Engineer: The target is a short-chain specific acyl-CoA dehydrogenase from Alphaproteobacteria.

Target sequence: MDFQPTEERRMLADMIGKFIQNDYPLNARLAAGTSALGYCPEAYSTMAQLGLIGALFDEEVGGFGGSGFDIATVFTELGKGLVLEPLNDTALATGYILAQTDQLKLVEQIILGQKRVALGLIENGADYDWGAPETLARQSGAEWHVSGVKTCVKFAHGADAIIVSAQTPSAPGISLFLIEASTAGLAEHPFQTVDGGNACEITLHNTPAQLLGVEGAAYPLIDAAAARATLALCAEALGLMERIKDMTIDYMRTRKQFGSVLGKFQALQHRVAQMLLEIEQAKSAVINAANDLQAPSDERNRAISAAKYSIGRIGCAVAEEAIQLHGGIGMTWEYDLGHFAKRLVMIDHEWGDQDDHLMRFAQS

Starting binder sequence: SKRMRRFGEFSGAEQRQIIAYTARLDELKQEKKALIEKIVVAIFDEDHERLAAVQAQLEEAMEAYHETFQLLREVQR

In silico complex, binder last:
Amino acid sequence: MDFQPTEERRMLADMIGKFIQNDYPLNARLAAGTSALGYCPEAYSTMAQLGLIGALFDEEVGGFGGSGFDIATVFTELGKGLVLEPLNDTALATGYILAQTDQLKLVEQIILGQKRVALGLIENGADYDWGAPETLARQSGAEWHVSGVKTCVKFAHGADAIIVSAQTPSAPGISLFLIEASTAGLAEHPFQTVDGGNACEITLHNTPAQLLGVEGAAYPLIDAAAARATLALCAEALGLMERIKDMTIDYMRTRKQFGSVLGKFQALQHRVAQMLLEIEQAKSAVINAANDLQAPSDERNRAISAAKYSIGRIGCAVAEEAIQLHGGIGMTWEYDLGHFAKRLVMIDHEWGDQDDHLMRFAQS
Amino acid sequence: SKRMRRFGEFSGAEQRQIIAYTARLDELKQEKKALIEKIVVAIFDEDHERLAAVQAQLEEAMEAYHETFQLLREVQR
């Protein structure tokens, strides 16, 4: 991933790669996606035990990493394996929020893979504007109650808790609330996404909740969590593209036409070279975003939006070119490739699309 | 937060540095393109020695690009 990885990052990447090769086959991933929970809890627990979640957090909160390069290393390897298990949406993003709001016991449980916490920021009609929730929280005595609807809450089914954003009558700005999954007034409407993942629509009706941090002051915290989740998606997309590239090269080494393997035709070699050039550009953008994750928010967000725009454009281009280079060749190869391509394209619709990040970049 | 300066807002010395770093980045971009074309040929020729050599050259070009990019950012701060 990075140009000069530390020995520790190299070892982490190698360990994840071996886990994927030996213990995470595509057919098991597909079966987990259609299961009742929508992922494999044993695989999730194993990933936590191998240190994949701990790598996403610094030593102050019980991890051993937490840099942009640590996040990028983990998610690049997860992308190469089309890993379904929700380390981004239910461990990285929410674990960051919880660590910054003094919920360190829960963060420890997240790192150990014992608990998952989902994140509900998006509402119908809001597109990618997680800064303007219509969900309302009202205080009654010492307790808060939340009412609203959150859409596309990734992997909320089976999560132990959900963090939601809301407005309050008593303060301007956005607040965050923690809601345990069994809480009265919370309803889940789970569904499978087109990439084989899972999400919920979450309905809250006067649902008891715990305020996280300071009322009305959550937007910088949401913004920082969004940056980390977005970097993770960019790295995941890079890993998907690397895998798609390898599949394409392997296909061209074995498929023959006119008495020669496809890889010997210079016109097709030029198309593969263009694909590699695009992937290299995406890699450079991810490295820059990883480097700037700890920078002041304007520099961080600029690099994150540049990366997300780049991987959105390049990811779609790589997916299309790989499918075209495979042509009308055997159902098995097109079937496997299609799963990687669907996830890669779907990433362009998570945490902001190309247009959203172009706008964010222009405004920074 | 700090707004990005426009080219005319930089000193003459800063302008010369920006031009030089930008030209260097373009040179490195063209070098990387040429190396990637050689990499693809080496992949399909199964020439493992050439592939390793060109990959090392690409890594050097990528490092130089990153370093030059950071220097340009520092001038523009």

Analyst: All structures here are modelled, and the binding effects are predicted from them, not measured.

Engineer: What does M62E, in the binder's second helix, do?

Analyst: It leaves predicted binding about the same, so the starting design remains the current lead. Met62 rests against the target's Phe3, Glu280 and Lys283. Glutamate gives up those contacts and puts a negative charge near Glu280. That this is tolerated suggests the methionine contributes little.

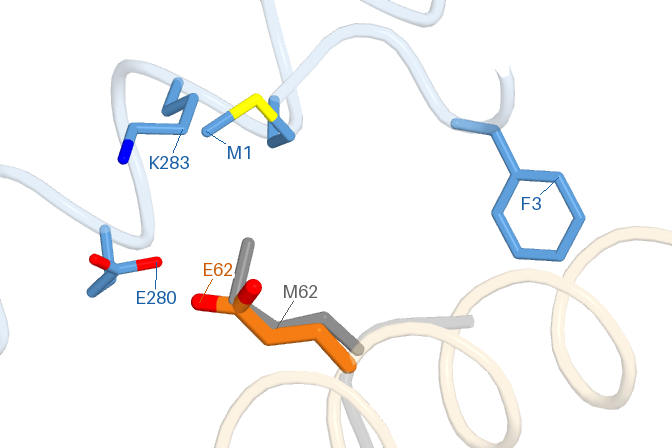
M62E, with the old side chain gray, the new one orange, and target Met1, Phe3, Glu280 and Lys283 blue. Each close-up shows one of several predicted models, with close polar atoms joined by dashes; the discussion ignores those that don't recur across predictions.

Engineer: What about K29Y, E63N and F69I together?

Analyst: The trio is predicted to improve binding and becomes the current lead. In the first helix, Lys29 only grazes target Gln281, whereas tyrosine lays its ring against both Leu277 and Gln281. In the second, Asn63 loses the glutamate's packing with target Phe3 and hydrogen bond to Gln4, while Ile69 scarcely reaches target Asn288, which phenylalanine leaned on.

Elsewhere, binder Gln70 gains a hydrogen bond to Asn288 and binder His66 meets target Ser284, though the binder's Phe44 and Met62 lose some packing. The tyrosine may outweigh the losses, but no substitution can be credited alone.

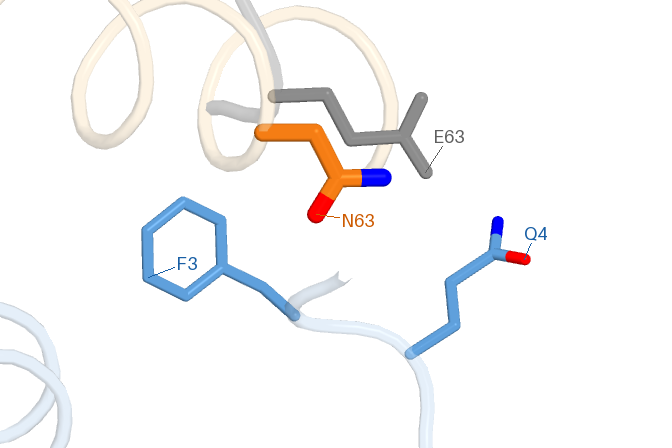
E63N, shown with target Phe3 and Gln4.

Engineer: How does H66N fare in the second helix?

Analyst: It comes out ahead in the prediction and is carried forward. Both side chains touch target Phe3 and hydrogen-bond to Ser284, and histidine also reaches Ile287. The gains are among the binder's neighboring residues: Asn63 hydrogen-bonds to target Gln4, and Tyr65 hydrogen-bonds to target Gln281 while settling against Ser284. The smaller asparagine may let the helix seat better while keeping the polar contact.

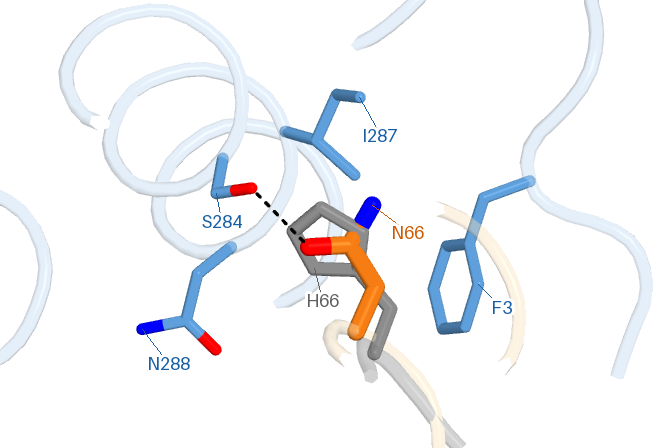
H66N amid target Phe3, Ser284, Ile287 and Asn288.

Engineer: And D45E, in the first helix?

Analyst: The prediction hardly moves, and the current lead keeps Asp45. Aspartate forms a salt bridge with target Lys264, while the longer glutamate finds no lasting partner. Binder Met62 also picks up contact with target Lys283. The bridge seems to be worth little, as is common for charge pairs exposed to water.

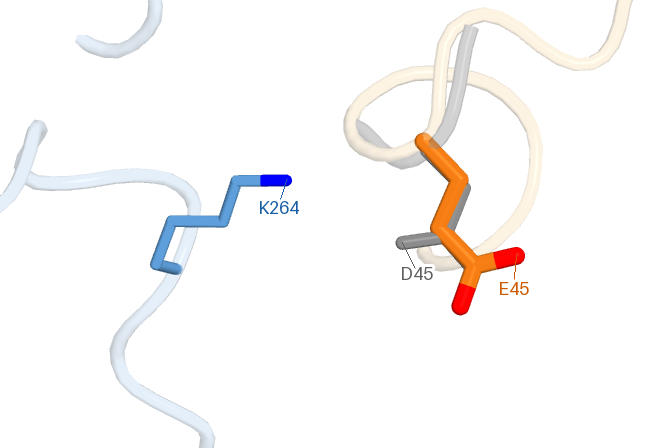
D45E, shown with target Lys264.

Engineer: What happens with E67I, in the second helix?

Analyst: Binding is predicted to improve, making this the current lead. Glu67 only skims the target's Met1 and Phe3, but isoleucine nestles against both. Those nonpolar side chains plausibly suit a hydrocarbon neighbor better than a carboxylate. Binder Gln70 now touches Met1 too, and binder Asn63 trades its hydrogen bond with target Gln4 for bonds to Asp2 and the Phe3 backbone.

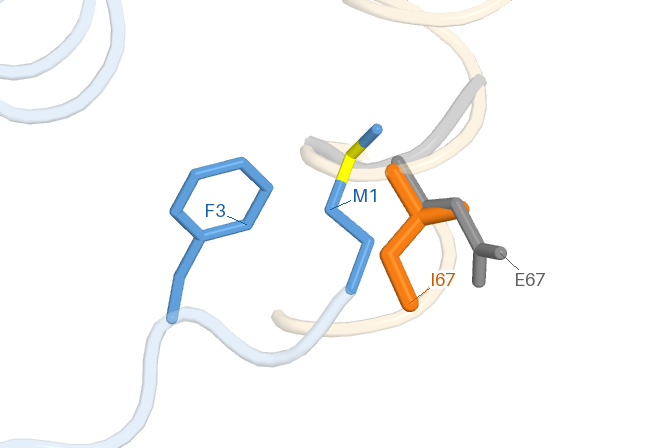
E67I beside target Met1 and Phe3.

Engineer: The next step combines Y29S, I36L and V40M in the first helix. How does it do?

Analyst: It comes out far behind in the prediction, and none of the substitutions is kept. In the current lead, Tyr29 covers target Leu277 and Gln281, Ile36 lies against Ala273, Leu276 and Leu277, and Val40 meets Gln269, Val272 and Ala273. The variant cannot be placed reliably on the target, so its contacts are unknown. Serine removes a ring, leucine shifts a branch and methionine adds length. Any of these could spoil the fit along this target helix.

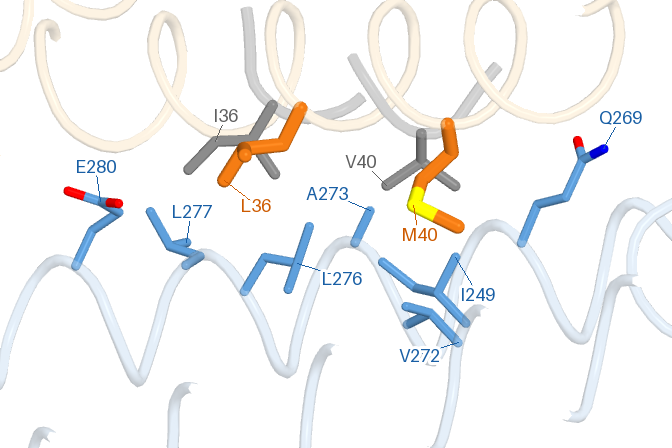
V40M and I36L with target residues including Gln269, Val272, Ala273, Leu276 and Leu277.

Engineer: What does E59A do in the second helix?

Analyst: Predicted binding is essentially unchanged, so Glu59 stays. Glutamate and alanine alike only brush target Gln4, which suggests there is little to lose by trimming the side chain. A backbone hydrogen bond between binder Lys2 and target Asp298 disappears without evident cost.

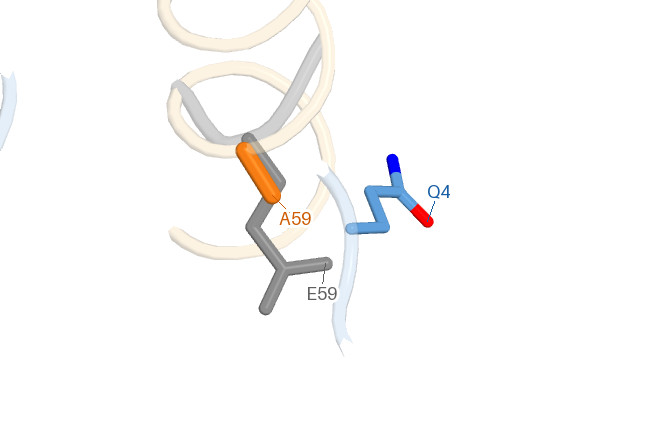
E59A near target Gln4.

Engineer: And V40Y by itself?

Analyst: It is predicted to impair binding severely, and Val40 is retained. Valine fits against target Gln269, Val272 and Ala273, while the tyrosine variant yields no trustworthy binding arrangement. A likely reading is that the large ring has no room between the helices. The variant containing Met40 fits that reading, although it carries other substitutions too.

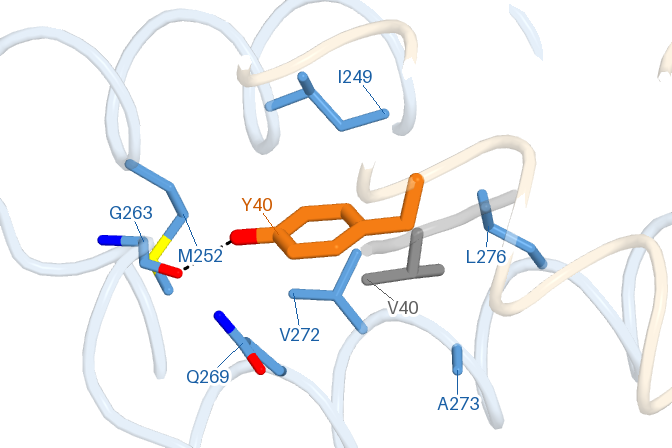
V40Y with target Ile249, Met252, Gly263, Gln269, Val272, Ala273 and Leu276.

Engineer: What if N66H puts histidine back into the current lead?

Analyst: That falls behind in the prediction, so Asn66 stays. Both residues now contact target Phe3, Ser284 and Ile287, but histidine hydrogen-bonds to Asn288 instead of Ser284. The binder's Lys32 and Tyr65 lose their hydrogen bonds to target Gln281, and Lys32 its packing with Glu280, while binder Ser1 gains a bond to target Asp298. In both comparisons at this position, Tyr65 bonds to Gln281 only with asparagine present, hinting that the smaller residue helps through its neighbors.

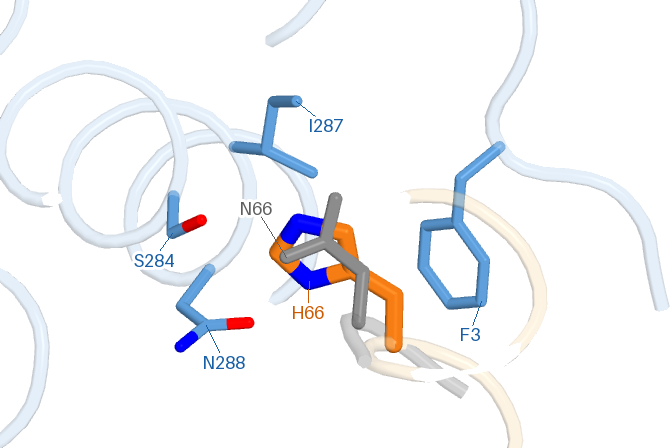
N66H amid target Phe3, Ser284, Ile287 and Asn288.

Engineer: How does I67V compare?

Analyst: The two come out about level in the prediction, and Ile67 is kept. Valine is a carbon smaller yet still reaches target Met1 and Phe3, so either branched nonpolar residue appears to serve this patch.

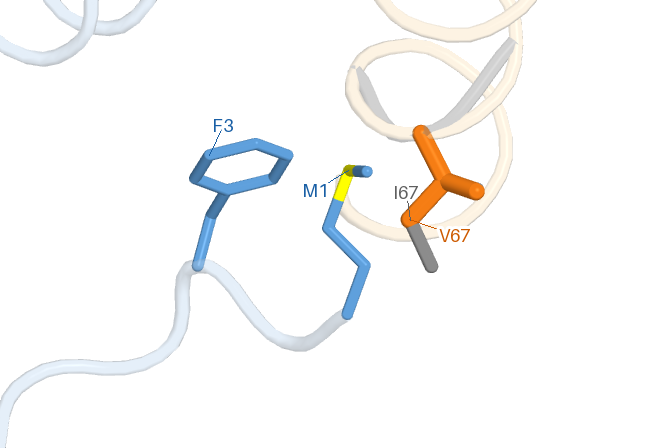
I67V beside target Met1 and Phe3.

Engineer: What about M62S?

Analyst: This step is predicted to improve binding and gives the new current lead. Methionine lies against target Glu280 and Lys283, whereas serine donates a hydrogen bond to Glu280. A small hydroxyl probably suits this charged spot better than a long greasy chain. Polarity alone seems insufficient, since glutamate, which brings a like charge and no such bond, makes no difference in the starting design.

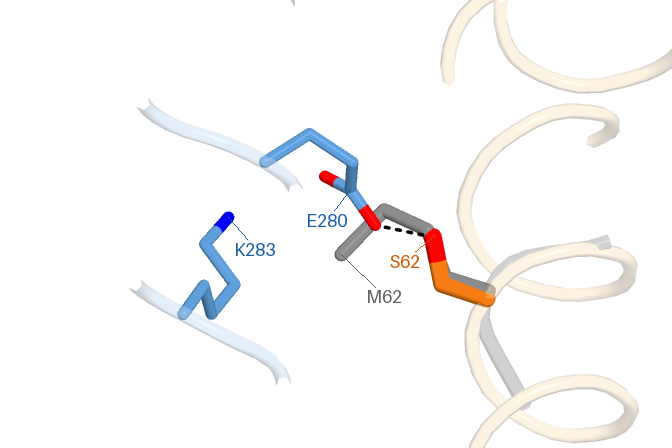
M62S with target Glu280 and Lys283.

Engineer: With Ser62 in place, what does I67V do?

Analyst: Again there is no appreciable predicted change, and the current lead keeps isoleucine. Both side chains still sit against target Met1 and Phe3, supporting the idea that nonpolar character matters more here than the extra carbon.

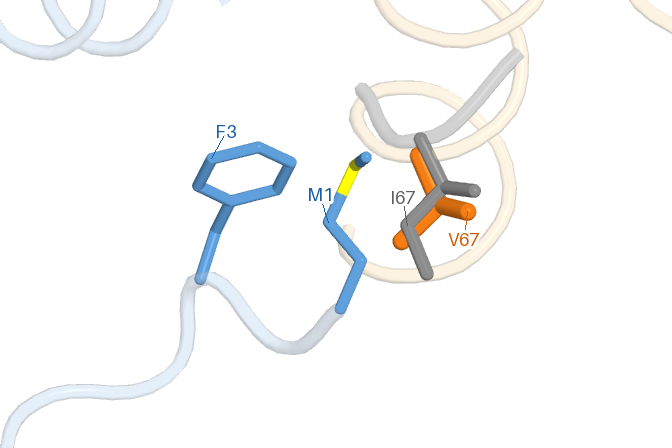
I67V, shown with target Met1 and Phe3.

Engineer: And S1R, in the loop at the binder's N-terminus?

Analyst: It is about neutral in the prediction and is not adopted. Serine makes only glancing contact with target Asp298, and so does arginine. Despite the opposite charges, no salt bridge forms, perhaps because the chain end is too mobile.

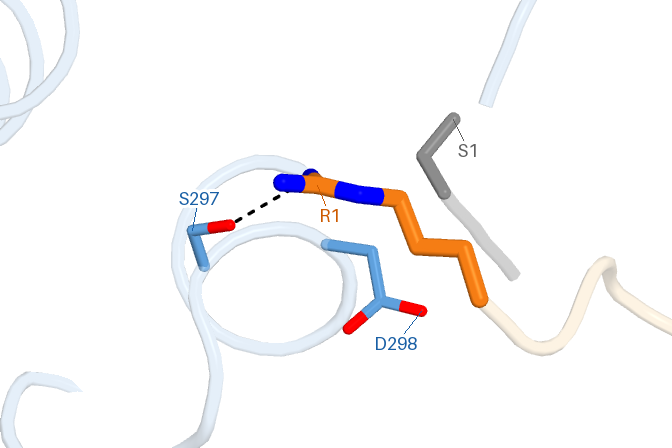
S1R near target Ser297 and Asp298.

Engineer: Which design is best overall?

Analyst: The one carrying K29Y, M62S, E63N, H66N, E67I and F69I. It comes out far ahead of the start in the prediction, with a confidently modelled interface.

Its sequence: SKRMRRFGEFSGAEQRQIIAYTARLDELYQEKKALIEKIVVAIFDEDHERLAAVQAQLEEASNAYNITIQLLREVQR

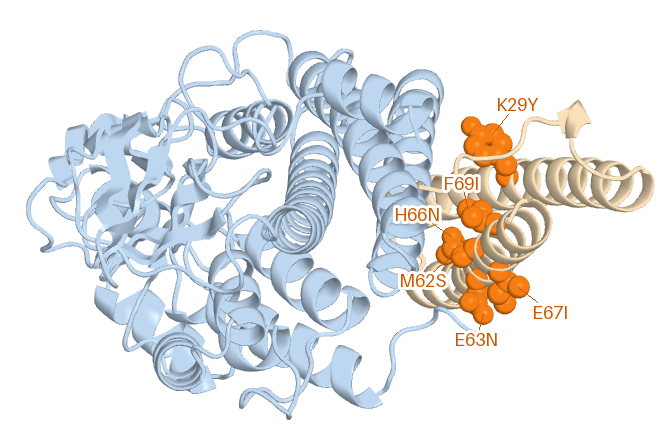
The whole final complex, with the target pale blue, the binder pale orange and side chains that differ from the start as orange spheres.

Engineer: So what does this target want from a binder?

Analyst: The predictions favor a snug, largely nonpolar face on the first helix. Binder Tyr29, Ile36 and Val40 follow the target helix from Gln269 to Gln281, and position 40 appears to need a compact side chain. Binder Ile43 and Phe44 meet the area around target Ile249 and Arg253, while Lys32, Arg73 and Arg77 pair with target Glu280, Asp292 and Glu299, though no step tests those five positions.

On the second helix, the predictions favor small hydrogen-bonding residues at 62 and 66, facing target Glu280 and Ser284, and a branched nonpolar residue at 67 against target Met1 and Phe3. The substitutions tried at binder positions 1, 45 and 59 matter little. The predictions argue against a bulky ring at 40, histidine at 66, glutamate at 67, and the combination of Ser29, Leu36 and Met40.